# Interface replacements in a minibinder against archaeal MoaE

The starting design was a helical, 74-residue minibinder that sat with its first, second and fourth helices against an archaeal molybdenum cofactor biosynthesis protein, MoaE. All structures and outcomes described here were computed and remain untested by experiment.

Target sequence: MIRVTKNDFSVEEELRHLKNPSVGGIVTFVGVVRAESEERLVDSMEIEVYPEMAEKQLQIIRGEAIKKFSVEEILIVHRYGDLMVGDNIVLIAVSARHRDSAFDACRYVIDELKKRVPIWKKEHTPTGACWVEVGRPDEN

Starting design: SIDAFLAIMNKKEGRELFEAVLKYVMAEENIEEEEKELIKKLRKFGFSEEEIEIIEEEAKEMREWRKERRAKNQ

Here is the predicted structure of the unmutated complex.
Amino acid sequence: MIRVTKNDFSVEEELRHLKNPSVGGIVTFVGVVRAESEERLVDSMEIEVYPEMAEKQLQIIRGEAIKKFSVEEILIVHRYGDLMVGDNIVLIAVSARHRDSAFDACRYVIDELKKRVPIWKKEHTPTGACWVEVGRPDEN
Amino acid sequence: SIDAFLAIMNKKEGRELFEAVLKYVMAEENIEEEEKELIKKLRKFGFSEEEIEIIEEEAKEMREWRKERRAKNQ
């Protein structure tokens, strides 16, 4: 389940999509806008995305992770647009029968998302704005 | 097409490849020079001329989409 959207989302509401009798665990990662990035104070963040390409690449990454780790389902919701400090950026949620598979798949999806999904971020600070390059480590 | 672009790009491991494409997509000056640099990097990655053409065409579409989106938001 993949969604690239301007809209905020509820983690609790999204997680209801993953529950069923065969699921033994759900592992989640929630990326949020931090007040500090690389020793700079951050006021806000603008996220740009090419939605169709981002959705297609996320579907590929999801498919790879399901096949590689044999998990039940992977939910990815990624926001774009204008975000404030503390806003949710991304939810990755993995449901699996066993927790080890869920953790491994979640880690894979996070790492591959940062490498391969064309999402670029501009951080607004008191002194100006800076685009964060694709593939740079971000703390989220 | 987006599908063809992704299939080709995913053949090579590396955030360097996506970074090179996005550098061209985000360029605001010297666009012809940035395009030439992208093509040079794609050859260095070992893509065929046919694959490079597909990557370049989609990168140009990304630039146009981004330009139109930013114009609407301004």

Binder helix 1 lay along the target helix bearing Met53, Lys56 and Gln57. Helix 2 covered the target from Lys115 to Trp120, and helix 4 reached target Glu48 and Tyr50. Each round modified the incumbent, the best design up to that point.

## Round 1: F5W

Binder Phe5, in helix 1, rested against target Met53. Grafting F5W onto the starting design greatly loosened its predicted grip. Trp5 still met Met53, but binder Met62 and Arg66 lost contact with target Trp120, suggesting that the larger ring disturbed the seating of helix 4. Phe5 was retained.

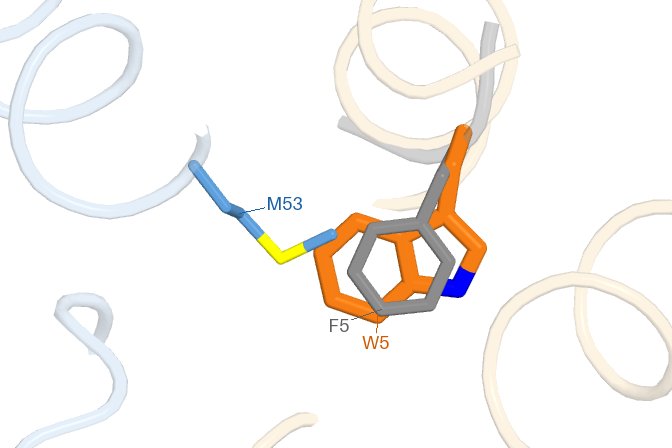
F5W beside target Met53, with the old side chain in gray, the new one in orange and the target in blue. Here and below, any dashes link polar atoms that lie close in one sampled model; some don't hold up in repeat predictions, and the text doesn't count them.

## Round 2: E13N/E58R/R70M

Binder loop residue Glu13 grazed target Lys115. In helix 4, Glu58 touched target Met53, and Arg70 formed a salt bridge with target Glu48 near Lys122. With E13N/E58R/R70M in place, predicted binding was weaker, and the incumbent stood.

Asn13 made no stable contact, Arg58 stayed on Met53, and Met70 only brushed Glu48. Binder Ile2 also left target Tyr50, and binder Arg66 left target Trp120. These losses may have added up, but no single replacement could be blamed.

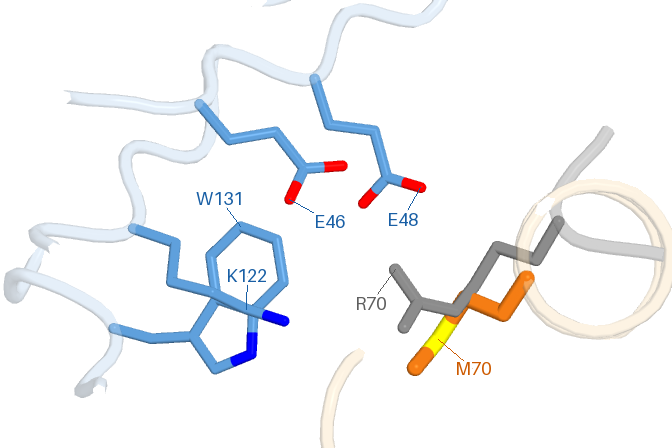
R70M with target Glu46, Glu48, Lys122 and Trp131.

## Round 3: E19K/R69Y

Binder Glu19, in helix 2, lay against target Val134, while Arg69, in helix 4, sat near the similarly charged target Lys6. The model suggested that E19K/R69Y severely hindered recognition, and the pair was dropped. No reliable binding arrangement emerged, so contacts could not explain the result.

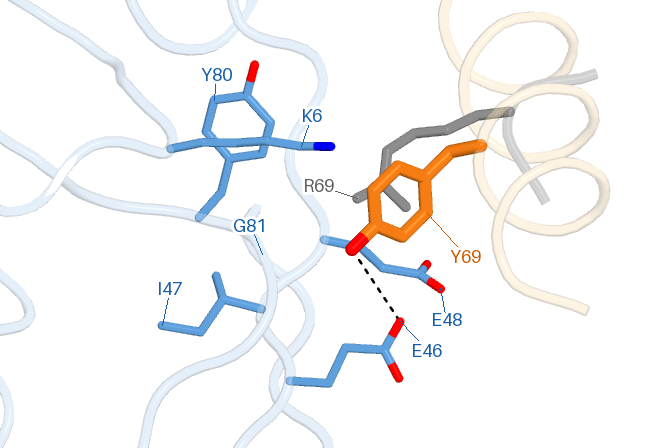
R69Y with target Lys6, Glu46, Glu48 and Tyr80.

## Round 4: I2R/N10W/E13Y

In binder helix 1, Ile2 contacted target Tyr50, Glu52, Met53 and Lys56, and Asn10 hydrogen-bonded to target Gln57 and Arg116. Binder Glu13 skimmed target Lys115. For I2R/N10W/E13Y, the prediction was much weaker binding. The variant could not be placed with confidence and was discarded. A charge at a packing position and bulky rings at polar ones were both plausible causes.

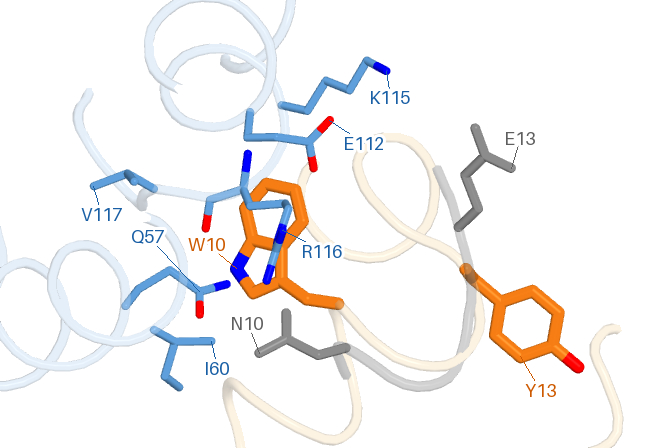
N10W and E13Y laid onto the incumbent's pose, near target Gln57, Glu112, Lys115 and Arg116.

## Round 5: N10A/R69D/R70E

Binder Asn10 bridged target Gln57 and Arg116, while binder Arg69 and Arg70 faced target Lys6 and Glu48, respectively. Introducing N10A/R69D/R70E sharply loosened the modelled grip, leaving the incumbent in place. The pose became uncertain. Alanine cannot make asparagine's side-chain hydrogen bonds, and the new carboxylates may have repelled Glu48.

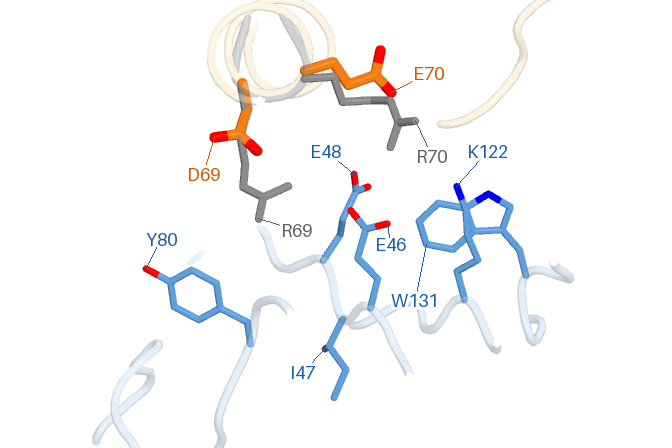
R69D and R70E laid onto the incumbent's pose, near target Glu46, Glu48 and Lys122.

## Round 6: E13N/W65Y

Binder Glu13 had only a glancing contact with target Lys115, and Trp65, in helix 4, covered target Val49, Tyr50 and Pro51. With E13N/W65Y, predicted binding was stronger, and the variant became the incumbent.

Asn13 hydrogen-bonded to target Glu112 and Arg116 and leaned on the latter. Tyr65 kept the Tyr50 and Pro51 contacts, and binder Glu58 gained a hydrogen bond to Tyr50. A neutral amide may suit a site offering both charges, but Asn13 had made no such bonds in round 2, and neither replacement was tested alone.

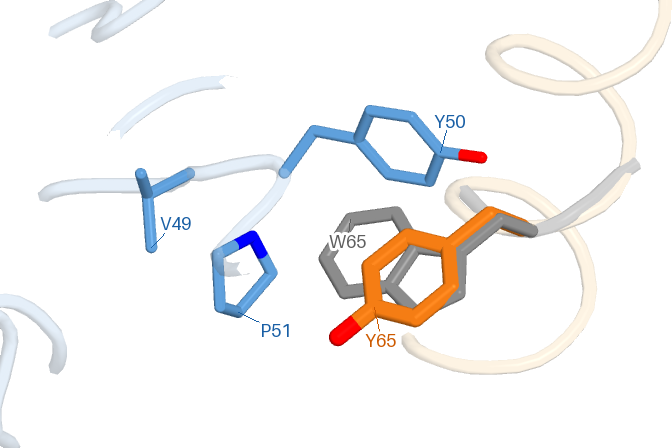
W65Y with target Val49, Tyr50 and Pro51.

## Round 7: D3F/L6H

In binder helix 1, Asp3 formed a salt bridge with target Lys56, and Leu6 nestled among target Met53, Lys56, Gln57 and Ile60. Modelling indicated that D3F/L6H strongly impaired recognition, and it was rejected. No dependable pose was found, perhaps because the pair both removed a charge partner and put a polar ring on an aliphatic patch.

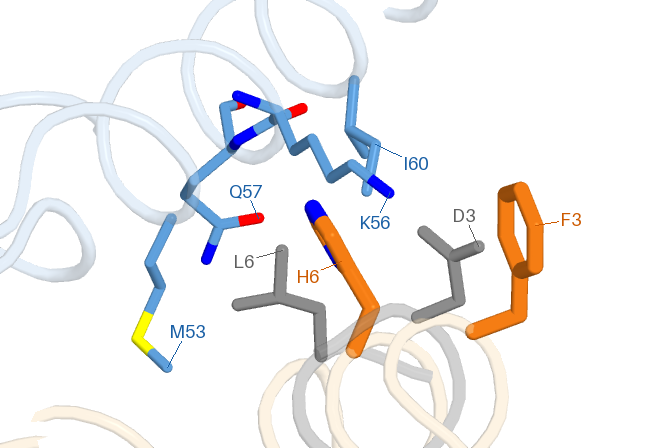
D3F and L6H laid onto the incumbent's pose, with target Met53, Lys56, Gln57 and Ile60.

## Round 8: R15G

Binder Arg15, at the start of helix 2, leaned on target Lys115. For R15G, computed binding was about the same, and the incumbent was kept. Gly15 scarcely reached Lys115, suggesting that the arginine's contact contributed little in this design.

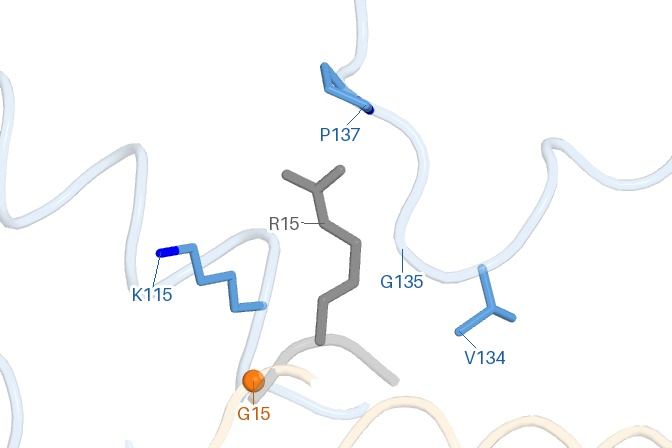
R15G with target Lys115, Val134, Gly135 and Pro137.

## Round 9: M26A/M62F

Binder Met26, in helix 2, touched target Trp120 and Trp131, and Met62, in helix 4, touched target Tyr50 and Met53. Grafting M26A/M62F onto the incumbent loosened its predicted grip, so both methionines stayed. Ala26 reached only Trp120, while Phe62 kept Tyr50 but traded Met53 for target Pro118. Long, flexible side chains may follow this surface better, although the two effects were not separated.

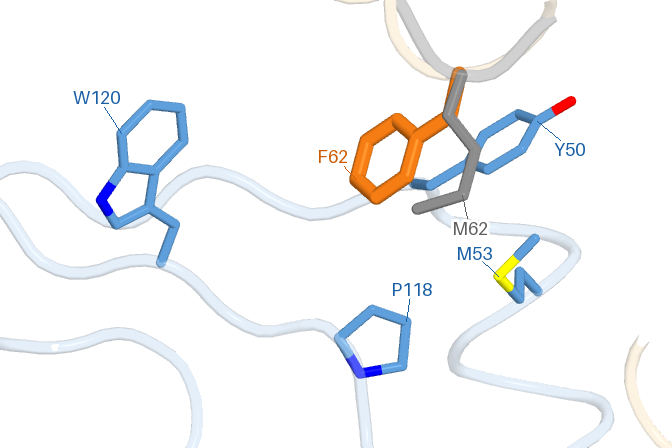
M62F with target Tyr50, Met53, Pro118 and Trp120.

## Round 10: L6F

Binder Leu6 occupied the patch formed by target Met53, Lys56, Gln57 and Ile60. With L6F in place, predicted binding was far weaker, and leucine was retained. This replacement alone left the binder without a credible pose. Because phenylalanine is also hydrophobic, the site probably selects for size and shape.

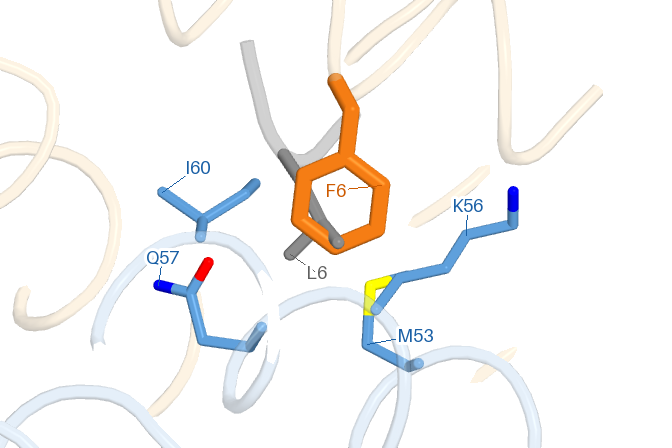
L6F with target Met53, Lys56, Gln57 and Ile60.

## Round 11: L22R

Binder Leu22, in helix 2, sat against target Pro118 and Trp120. The model suggested that L22R enhanced recognition, and it was carried forward.

Arg22 contacted target Trp120 and Val134 and hydrogen-bonded to the backbone of target Val132. Binder Arg15 also gained a salt bridge with target Glu64. Arginine's aliphatic stem probably preserved the packing while its guanidinium group reached backbone oxygen, which a leucine side chain cannot bond to.

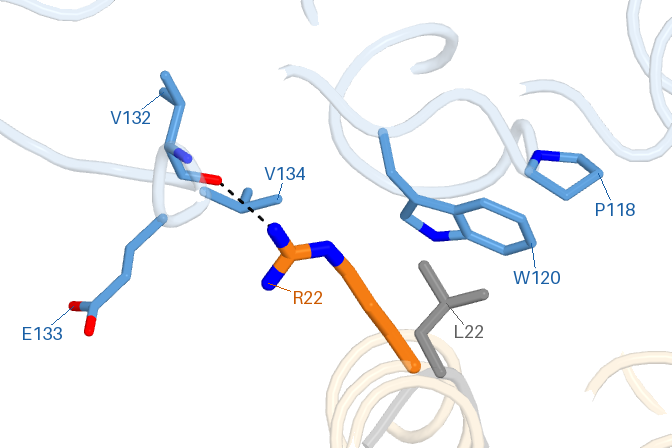
L22R with target Pro118, Trp120, Val132 and Val134.

## Round 12: I2L/L6R/E58L

Binder Ile2 touched target Tyr50, Glu52 and Met53, and Leu6 filled the patch between target Met53 and Ile60. Binder Glu58 hydrogen-bonded to Tyr50 and touched Met53. For I2L/L6R/E58L, predicted binding fell far below that of the incumbent, which stood. No trustworthy pose remained. Losing Leu6 was a likely contributor, given round 10, though the other replacements may also have mattered.

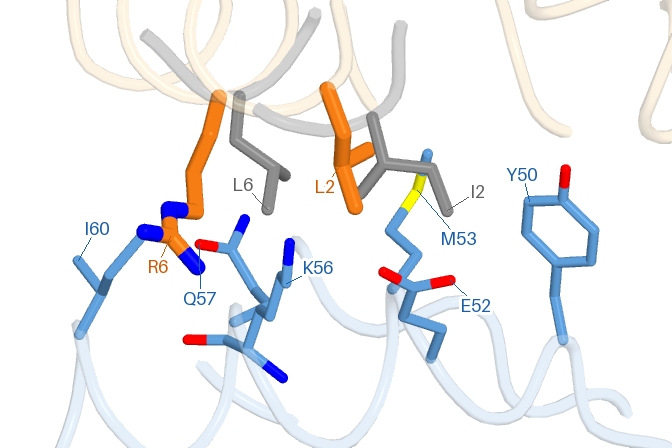
I2L and L6R laid onto the incumbent's pose, near target Tyr50, Met53, Lys56 and Ile60.

## Round 13: G14S/R15E/M26R

Binder Gly14, in a loop, had no lasting target contact. Binder Arg15 paired with target Glu64 and hydrogen-bonded to target Tyr108, but pressed against the target's positive Arg116. Binder Met26 covered target Trp120 and Trp131. Adding G14S/R15E/M26R tightened the predicted grip, giving a new incumbent.

Ser14 brushed target Lys115, and Glu15 settled against Lys115 and target Val134. Arg26 kept both tryptophan contacts and added a salt bridge with target Glu133. Binder Asn13 gained hydrogen bonds to target Glu112 and Lys115, and binder Phe18 reached Lys115, while binder Arg66 left Trp120. Better charge matching probably helped, but the gain belonged to the replacements as a set.

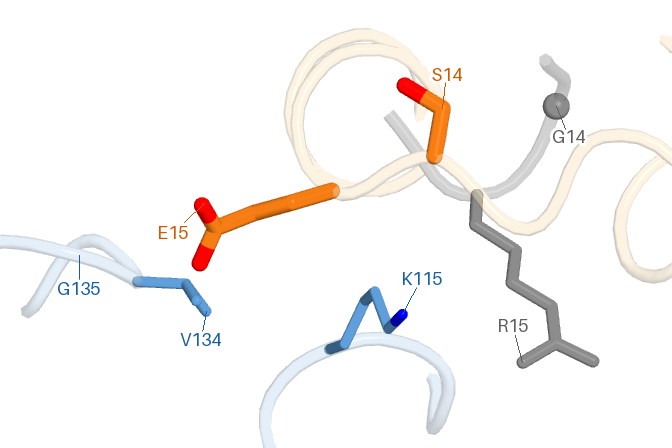
G14S and R15E near target Lys115, Val134 and Gly135, with the old binder laid onto the new pose.

## Round 14: N10D/R70Q

Binder Asn10 hydrogen-bonded to target Gln57 and Arg116, and binder Arg70 paired with target Glu48 near Lys122. With N10D/R70Q, expected binding was about the same, and the pair was not adopted. Asp10 kept the Gln57 bond and formed a salt bridge with Arg116, whereas Gln70 made no persistent contact. One salt bridge may have compensated for the other.

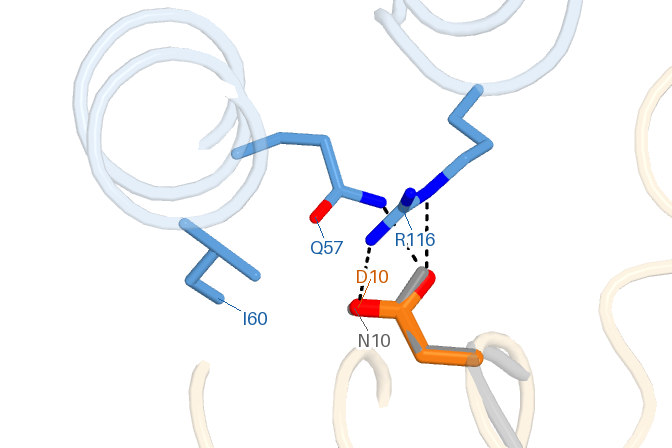
N10D with target Gln57, Ile60 and Arg116.

## Round 15: N10S/V25Q

Binder Asn10 linked target Gln57 and Arg116, and Val25, in helix 2, rested on target Trp120. The model suggested that N10S/V25Q greatly hindered recognition, and it was rejected.

Ser10 only grazed Arg116, and Gln25 hardly met Trp120. The binder shifted, separating its Glu19 from target Val134 and its Arg22 from Trp120. Serine was probably too short to span its partners, and glutamine may have suited the indole surface less well than valine.

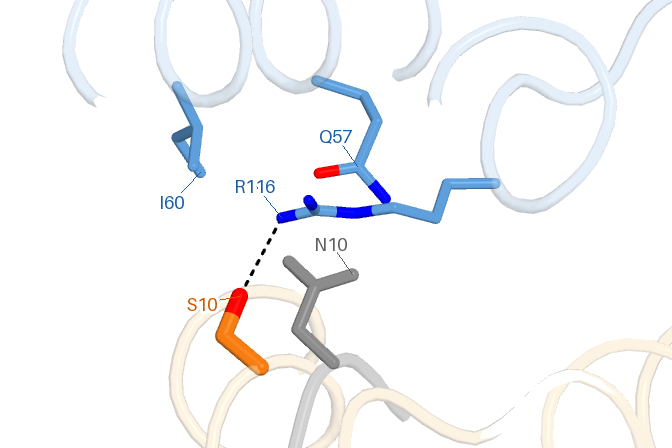
N10S with target Gln57, Ile60 and Arg116.

## Round 16: F5L/N10G/E58P

Binder Phe5 and Glu58 both touched target Met53. Glu58 also hydrogen-bonded to target Tyr50, as binder Asn10 did to target Gln57 and Arg116. For F5L/N10G/E58P, the prediction was far weaker binding, and the incumbent stood. The variant had no well-defined placement. Glycine and proline lack those hydrogen-bonding groups and may also have destabilized helices 1 and 4.

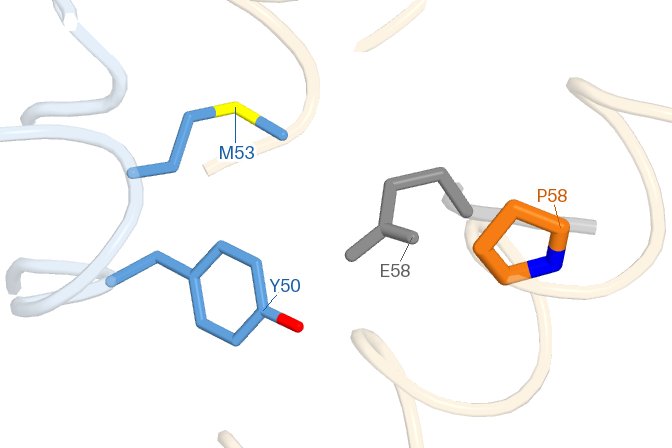
E58P laid onto the incumbent's pose, with target Tyr50 and Met53.

## Final design: E13N/G14S/R15E/L22R/M26R/W65Y

The best design came from round 13 and also carried the replacements of rounds 6 and 11. It had a confidently modelled interface and was predicted to bind far better than the starting design.

Final sequence: SIDAFLAIMNKKNSEELFEAVRKYVRAEENIEEEEKELIKKLRKFGFSEEEIEIIEEEAKEMREYRKERRAKNQ

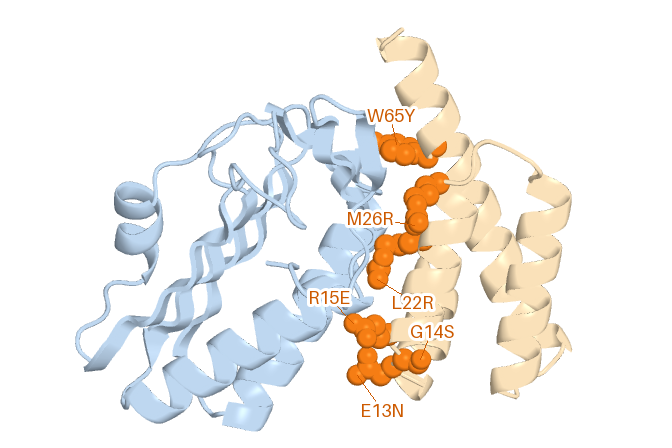
The final complex, with the target in pale blue, the binder in pale orange and side chains that differ from the start as orange spheres.

## What the predictions favor against MoaE

On binder helix 1, the predictions favored Leu6 against target Met53 and Ile60, supported by Ile2, Phe5 and the salt bridge from Asp3 to target Lys56. Position 10 appeared to need asparagine or aspartate to span target Gln57 and Arg116. In the following loop, binder Asn13 offered a neutral partner to target Glu112 and Lys115.

Around target Trp120, the favored design combined binder Val25 with long side chains that both pack and make polar bonds. Binder Arg22 ended up bonded to the backbone of target Lys115 and Val117, and binder Arg26 paired with target Glu133. On helix 4, Glu58, Met62 and Tyr65 surrounded target Tyr50, while Arg66 and Arg70 met target Glu48. Binder position 15 was comparatively tolerant.

The predictions argued most directly against larger aromatic side chains at binder positions 5 and 6. Less directly, because the replacements came in combination, they disfavored polar residues at 6 and 25, very small or bulky residues at 10, acids near target Glu48, and proline within helix 4.